# Nanobody mutations at the interface with Pantoea FliT

The target was the flagellar protein FliT from Pantoea.

Target sequence: MKFNELLGWYEQLLSQSNTMIVQAKNGQWEALIESEMIYLQSVEVISSEQANNGYRSSSRKEIRSLLNKVLANEDELKNLLSSRMDEIRSQPYVAMQ

Starting nanobody, numbered sequentially rather than by an antibody scheme: QVQLQESGGGLVQPGGSLRLSCAASGTIVRFSILGWYRQAPGKERELVASIQGDDFTQYAESVEGRFTISRDNVKNTLYLQMNSLKPEDTAMYYCRDLVTKSWGQGTQVTVSS

Here is the predicted structure of the unmutated complex.
Amino acid sequence: MKFNELLGWYEQLLSQSNTMIVQAKNGQWEALIESEMIYLQSVEVISSEQANNGYRSSSRKEIRSLLNKVLANEDELKNLLSSRMDEIRSQPYVAMQ
Amino acid sequence: QVQLQESGGGLVQPGGSLRLSCAASGTIVRFSILGWYRQAPGKERELVASIQGDDFTQYAESVEGRFTISRDNVKNTLYLQMNSLKPEDTAMYYCRDLVTKSWGQGTQVTVSS
Repeated sequence: MKFNELLGWYEQLLSQSNTMIVQAKNGQWEALIESEMIYLQSVEVISSEQANNGYRSSSRKEIRSLLNKVLANEDELKNLLSSRMDEIRSQPYVAMQ
Repeated sequence: QVQLQESGGGLVQPGGSLRLSCAASGTIVRFSILGWYRQAPGKERELVASIQGDDFTQYAESVEGRFTISRDNVKNTLYLQMNSLKPEDTAMYYCRDLVTKSWGQGTQVTVSS
């Protein structure tokens, strides 16, 4: 895969992570599980394509910017999920189990 | 294992259209990433278009706006609609499952006046 096509894969990954944030904020937990499966498949493809390709230094900054946004979304998602788990644990029915 | 077989290649004049098909036998993962690659003589194989699920598509800059990738999950078939064809599009076209890394055998597309 050419390095500019790798940029497109990172853009797709960011779009998928944005979708997961919206789903978590809206309490769409079943949809979030499916979106995570799609996301993980994209991560696997990107990892494979990076191992098989060089890329030009001019694209390195753009890829780094996209990756930073994806990592920020991952951190936000972890916080949303942690808050949801705390909410579940505080419910009397669940807490007795 | 996924087995892939392309069809629909041929000889076409510049400005013409072709539709490539890729039949998959075996189980495709619902969220798998499928793609069309091409290889011109003396060149490396390059990704032309990819699709993940129903909604996440990507195109090489050289074909954007002219080619459309799609899939039919019921028929287990991947398509590439190729419009406004140019001599530079002449290549062997391959379908690929990017997750399993399986390749089809290829179908020749020749664009010549």

All structures and binding outcomes here were computed, not measured.

## Round 1: p.Ile28Thr + p.Ile33Phe

In the nanobody's CDR1, Ile28 had no lasting target contact, while Ile33 rested on the target's Trp9 and Val45. The pair was predicted to improve binding greatly and became the working design.

Thr28 also made no lasting contact. Phe33 kept both partners and added target Ser42, and binder Ser50 gained a hydrogen bond to Trp9. The larger ring probably filled this hydrophobic patch better, though it was not tested alone.

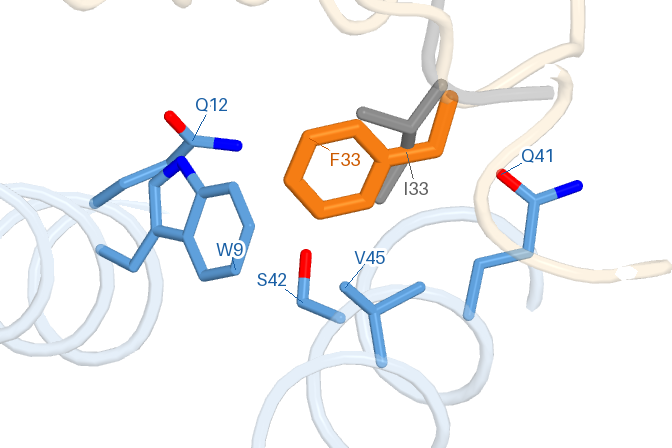
Close-up of p.Ile33Phe near target Trp9, Ser42 and Val45, with the old side chain gray, the new one orange and target residues blue. In every panel, a dashed line is a polar contact in that particular model; the description keeps to bonds found in a majority of the models.

## Round 2: p.Phe31Ser + p.Phe56Trp

Phe31 in CDR1 lay against target Glu34 and Met37, with a backbone hydrogen bond to Gln41. Phe56 in CDR2 covered target Gln12, Ser15 and Gln16. Predicted binding was essentially unchanged, so the working design stayed.

Ser31 retained only the backbone bond, and Trp56 covered the same three residues as Phe56. Position 31 apparently did not need a ring, although gains elsewhere could have masked a loss.

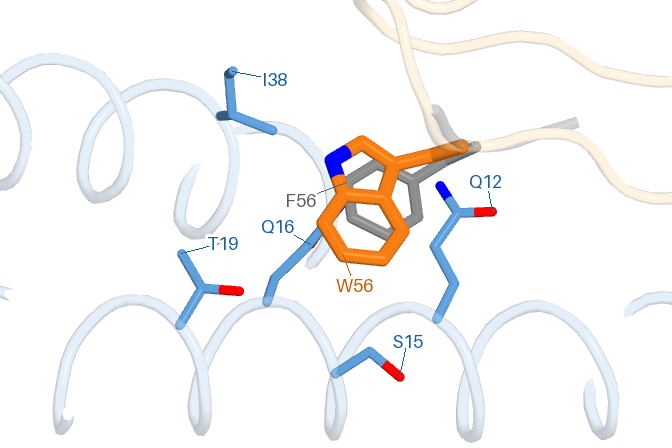
The p.Phe56Trp mutation beside target Gln12, Ser15 and Gln16.

## Round 3: p.Phe31Met + p.Gln58Leu

Phe31 still touched target Glu34, Met37 and Gln41. Gln58 in CDR2 sat against target Gly8 and Trp9, hydrogen bonding to the Gly8 backbone. These mutations were predicted to improve binding, and both were carried forward.

Met31 traded Met37 for target Ile38. Leu58 gave up the hydrogen bond but extended its packing to target Glu5. Glycine leaves a helix surface exposed, which may suit a nonpolar neighbor like leucine, but either mutation could have supplied the gain.

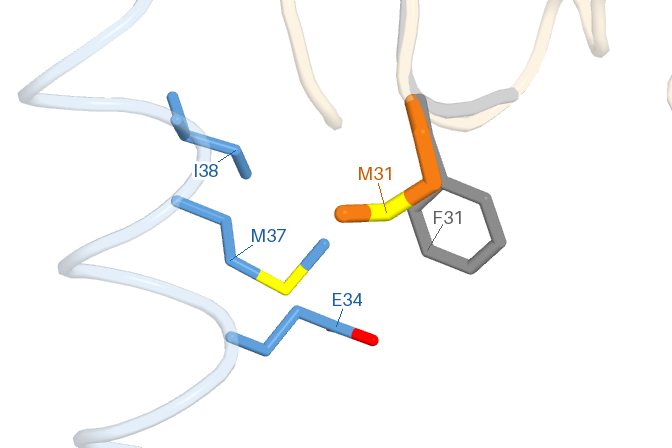
The p.Phe31Met mutation with target Glu34, Met37 and Ile38.

## Round 4: p.Phe33Ile + p.Phe56Asp

Phe33 contacted target Trp9, Ser42 and Val45, and Phe56 leaned on target Gln12 and Gln16. Replacing both was predicted to impair binding severely, and the variant was dropped.

No reliable bound structure emerged. Ile33 had been compatible with binding in the starting model, so losing a second ring to a small, charged aspartate plausibly added to the damage.

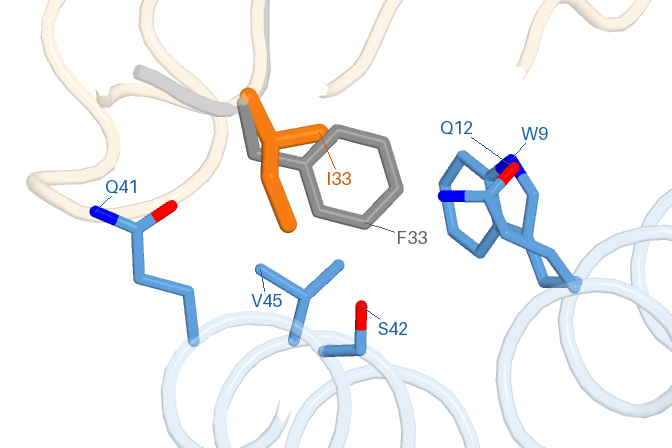
The p.Phe33Ile mutation overlaid on the earlier design's pose, near target Trp9, Ser42 and Val45.

## Round 5: p.Phe33Tyr + p.Phe56Pro

The same rings were replaced, Phe33 on the target's Trp9 patch and Phe56 on its Gln12 and Gln16. The prediction was a large impairment of binding, leaving the working design in place.

Tyr33 hydrogen bonded to target Gln12 but left Trp9, while Pro56 had no consistent contact. Binder Arg30 also lost its salt bridge to target Glu34. The hydroxyl may have drawn the ring toward polar partners, and proline may have distorted CDR2.

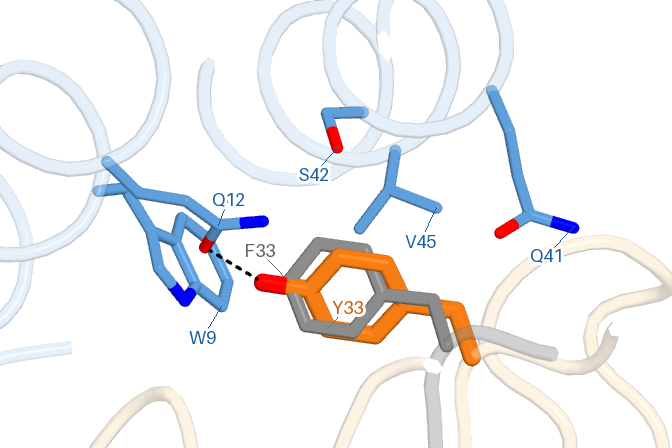
The p.Phe33Tyr mutation among target Trp9, Gln12, Gln41, Ser42 and Val45.

## Round 6: p.Met31Leu + p.Phe33Ile

Met31 touched target Glu34, Ile38 and Gln41, while Phe33 spanned target Trp9, Ser42 and Val45. This combination was predicted to impair binding sharply and was not kept.

Leu31 contacted Glu34 and Met37 without the backbone bond to Gln41. Both Ile33 and binder Ser50 lost contact with Trp9. Since position 31 had accommodated quite different residues, position 33 was the likelier cause.

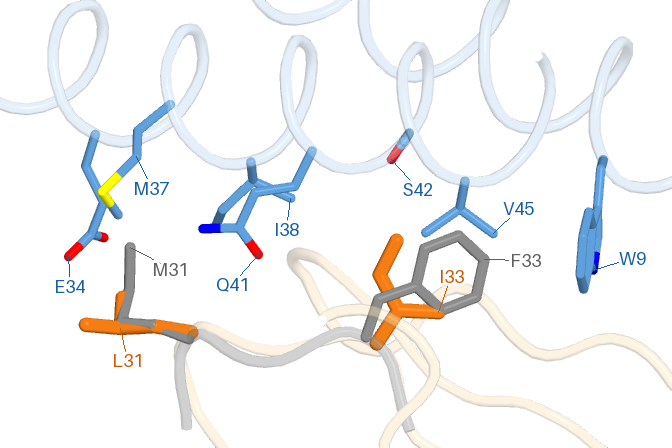
The p.Met31Leu + p.Phe33Ile pair with target Trp9, Glu34, Met37, Ile38 and Val45.

## Round 7: p.Ser50Leu + p.Leu58Arg

In CDR2, Ser50 packed against and hydrogen bonded to target Trp9, and Leu58 covered target Glu5, Gly8 and Trp9. Binding was predicted to be heavily impaired, so neither mutation was retained.

Leu50 still touched Trp9, but its side chain could not hydrogen bond. Arg58 touched only Gly8 and formed no salt bridge with Glu5. Both changes probably weakened the hold around the tryptophan.

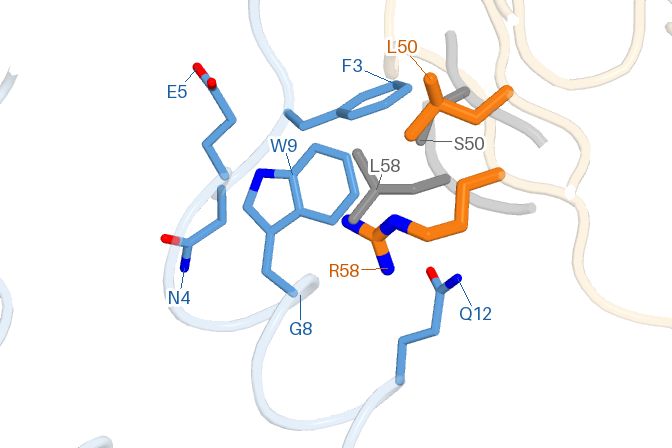
The p.Ser50Leu + p.Leu58Arg pair near target Glu5, Gly8 and Trp9.

## Round 8: p.Phe33Ile + p.Phe56Tyr

Phe33 occupied the target's Trp9, Ser42 and Val45 patch, and Phe56 met target Gln12 and Gln16. The variant was set aside after being predicted to impair binding substantially.

Tyr56 kept only Gln12. Ile33 retained all three partners, yet the Ser50 hydrogen bond to Trp9 disappeared, as in round 6. That bond was also absent with the original Ile33, suggesting that phenylalanine helped seat Trp9 against Ser50.

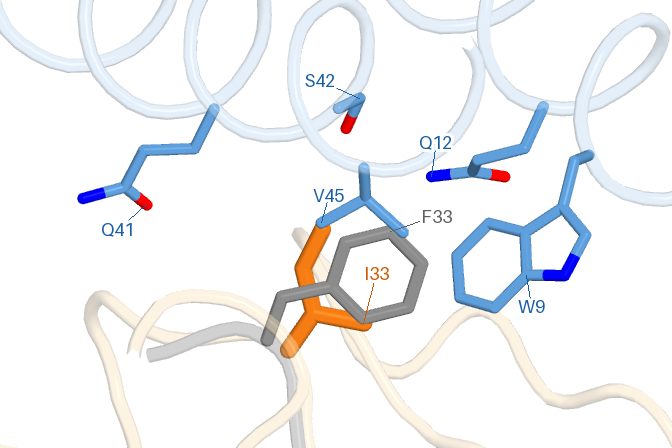
The p.Phe33Ile mutation beside target Trp9, Gln41, Ser42 and Val45.

## Round 9: p.Ser50Asp + p.Leu98Val

Ser50 hydrogen bonded to target Trp9, and Leu98 in CDR3 lay across target Trp9 and Val45. Together, the mutations were predicted to impair binding drastically and were discarded.

The complex could not be modelled with confidence. Burying a charge beside the tryptophan would likely be costly, and the shorter valine may have left a gap.

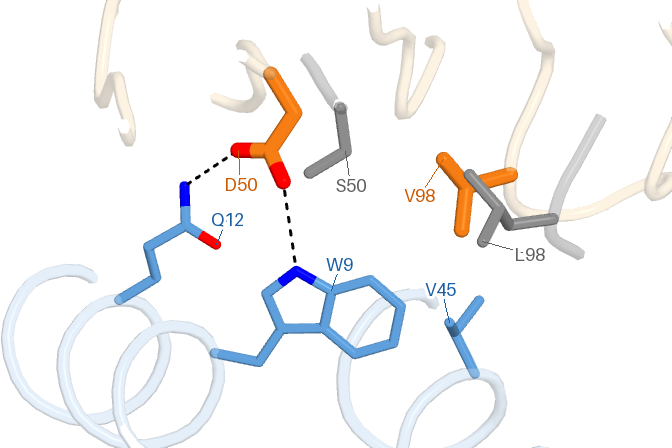
The p.Ser50Asp + p.Leu98Val pair with target Trp9, Gln12 and Val45.

## Round 10: p.Phe33Lys + p.Leu58Met

Phe33 and Leu58 both touched target Trp9, the former also reaching Ser42 and Val45, the latter Glu5 and Gly8. A major impairment of binding was predicted, and the working design stood.

There was no dependable pose to inspect. Methionine is a mild substitute for leucine, so a charged lysine in the hydrophobic patch was the stronger suspect.

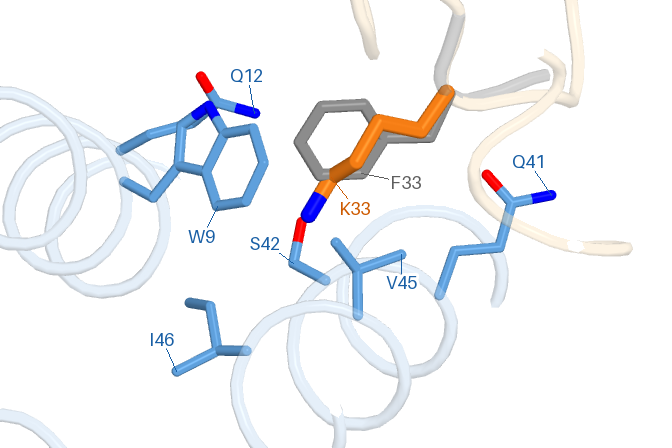
The p.Phe33Lys mutation superimposed on the earlier design's pose, near target Trp9, Ser42 and Val45.

## Round 11: p.Phe33Arg + p.Gln52Ile

Phe33 sat on target Trp9, Ser42 and Val45. Gln52 in CDR2 hydrogen bonded to target Gln12, Gln16, Gln41, Ser42 and the Ile38 backbone. The pair was predicted to impair binding severely and went no further.

The binding mode was unresolved. The mutations put charge on a nonpolar patch and hydrocarbon among polar partners, and either mismatch could have been responsible.

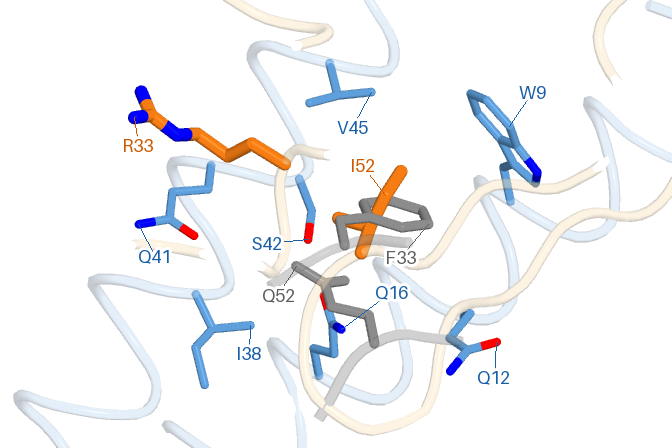
The p.Phe33Arg + p.Gln52Ile pair amid target Trp9, Gln12, Gln16, Ile38 and Ser42.

## Round 12: p.Ser32Asn + p.Phe33Tyr

Ser32 in CDR1 only grazed target Gln41, whereas Phe33 was lodged against target Trp9, Ser42 and Val45. Predicted binding was greatly impaired, and both mutations were left behind.

No convincing complex formed in the model. Tyr33 had now fared poorly with two different companions, which pointed to its hydroxyl without clearing Asn32.

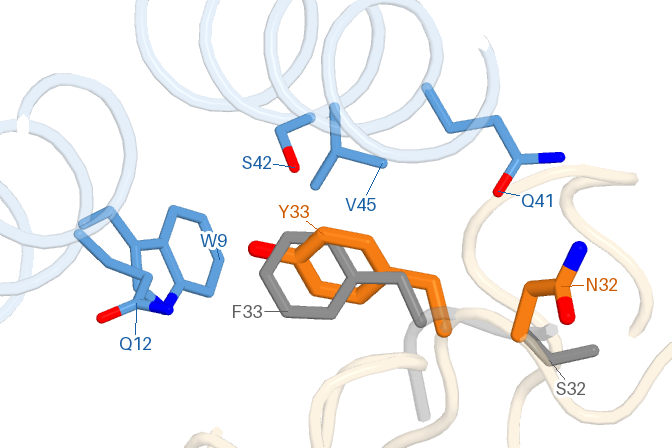
The p.Ser32Asn + p.Phe33Tyr pair near target Trp9, Gln41, Ser42 and Val45.

## Round 13: p.Gln52Asn + p.Leu98Phe

Gln52 hydrogen bonded to target Gln12, Gln16, Ile38, Gln41 and Ser42, while Leu98 rested on target Trp9 and Val45. The variant was predicted to improve binding and became the working design.

Asn52 bonded only to Gln12, but binder Asp54 now hydrogen bonded to Gln16 and packed against it and Ile38. Phe98 kept its predecessor's partners and added target Glu49. The shorter amide may have let CDR2 settle with Asp54 against the target.

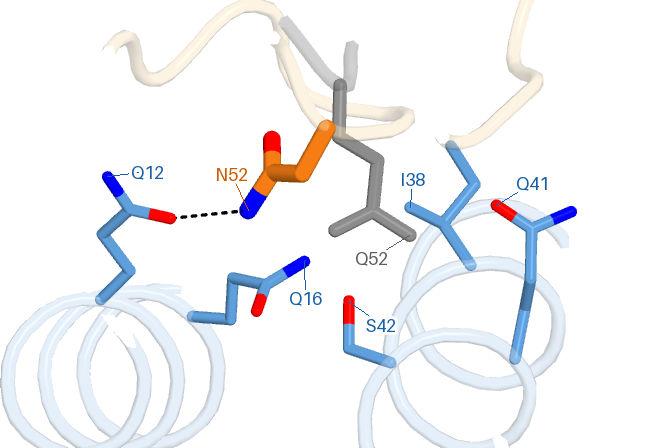
The p.Gln52Asn mutation among target Gln12, Gln16, Ile38, Gln41 and Ser42.

## Round 14: p.Asn52His + p.Leu58His

Asn52 hydrogen bonded to target Gln12, and Leu58 covered target Glu5, Gly8 and Trp9. The two histidines were predicted to impair binding markedly and were not adopted.

His52 bonded to Gln12, Gln41 and Ser42, but Asp54 lost its contacts and His58 missed Trp9. As with glutamine, a larger residue at 52 may have kept Asp54 away, so extra hydrogen bonds there did not guarantee a better fit.

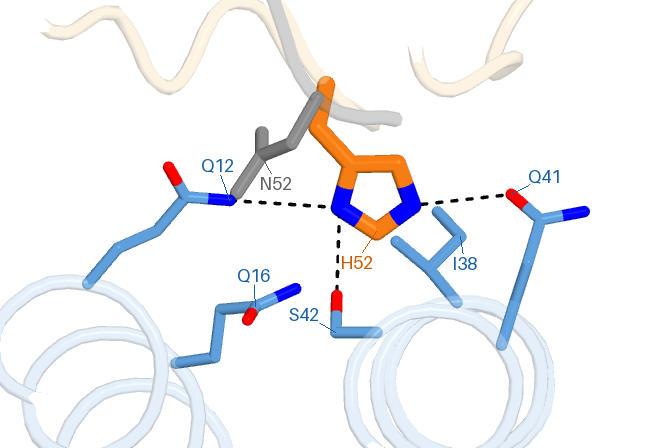
The p.Asn52His mutation with target Gln12, Ile38, Gln41 and Ser42.

## Round 15: p.Ser32Gly + p.Phe98Leu

Ser32 brushed target Gln41, and Phe98 contacted target Trp9, Val45 and Glu49. The mutations were predicted to leave binding about the same, so Ser32 and Phe98 remained.

Gly32 stayed peripheral, and Leu98 reached all three of the ring's partners. This suggested that Asn52 supplied most of the round 13 gain, unless Gly32 was compensating here.

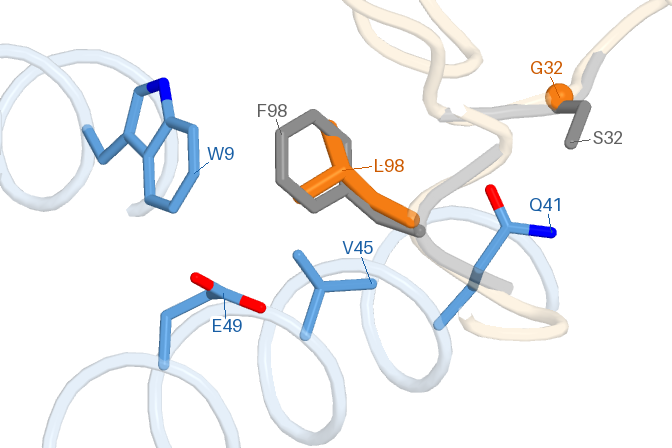
The p.Ser32Gly + p.Phe98Leu pair beside target Trp9, Gln41, Val45 and Glu49.

## Round 16: p.Phe33Leu + p.Ser50Thr

Phe33 packed against target Trp9, Ser42 and Val45, while Ser50 hydrogen bonded to Trp9. The changes were predicted to impair binding greatly, and the working design was kept.

No trustworthy pose was obtained. Both substitutions were conservative, so shape probably mattered here: leucine lacks a flat ring, and threonine's extra methyl might crowd the tryptophan.

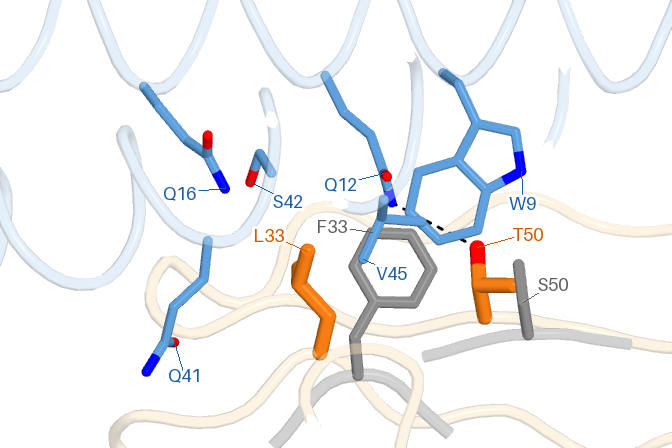
The p.Phe33Leu + p.Ser50Thr pair around target Trp9, Ser42 and Val45.

## The final design and what FliT wants

The best design came from round 13 and carried p.Ile28Thr + p.Phe31Met + p.Ile33Phe + p.Gln52Asn + p.Gln58Leu + p.Leu98Phe. It had a confidently modelled interface and was predicted to bind far better than the starting nanobody.

Final sequence: QVQLQESGGGLVQPGGSLRLSCAASGTTVRMSFLGWYRQAPGKERELVASINGDDFTLYAESVEGRFTISRDNVKNTLYLQMNSLKPEDTAMYYCRDFVTKSWGQGTQVTVSS

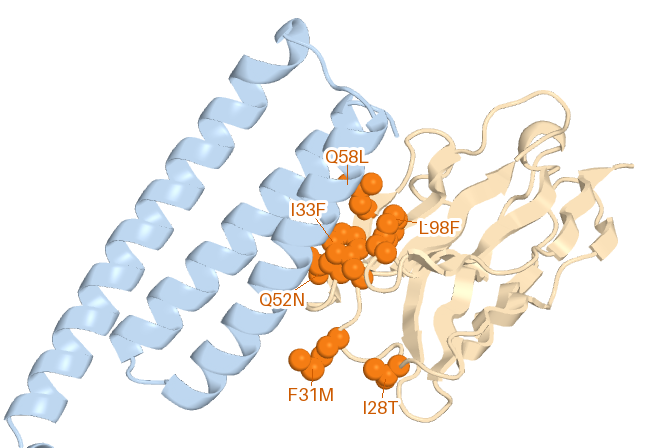
The whole final complex, with the target pale blue, the binder pale orange and side chains differing from the start as orange spheres.

The predictions favored a close fit around the target's helical Trp9 and Val45. On the binder, that meant phenylalanine at 33, a small hydrogen-bonding serine at 50, leucine at 58 over target Gly8, and leucine or phenylalanine at 98. Facing target Gln12 and Gln16, they favored a short amide at 52, supported by Asp54, and phenylalanine or tryptophan at 56. Position 31 was more permissive.

At the edges, binder Arg30 and Arg96 formed salt bridges with target Glu34 and Glu49. The latter also appeared in several poor variants, so it did not seem to rescue a disturbed core.

The predictions argued against replacing Phe33 or Ser50, placing charge beside Trp9, or putting aspartate or proline at 56. Because mutations always came in pairs, these preferences remained inferences, best supported at position 33.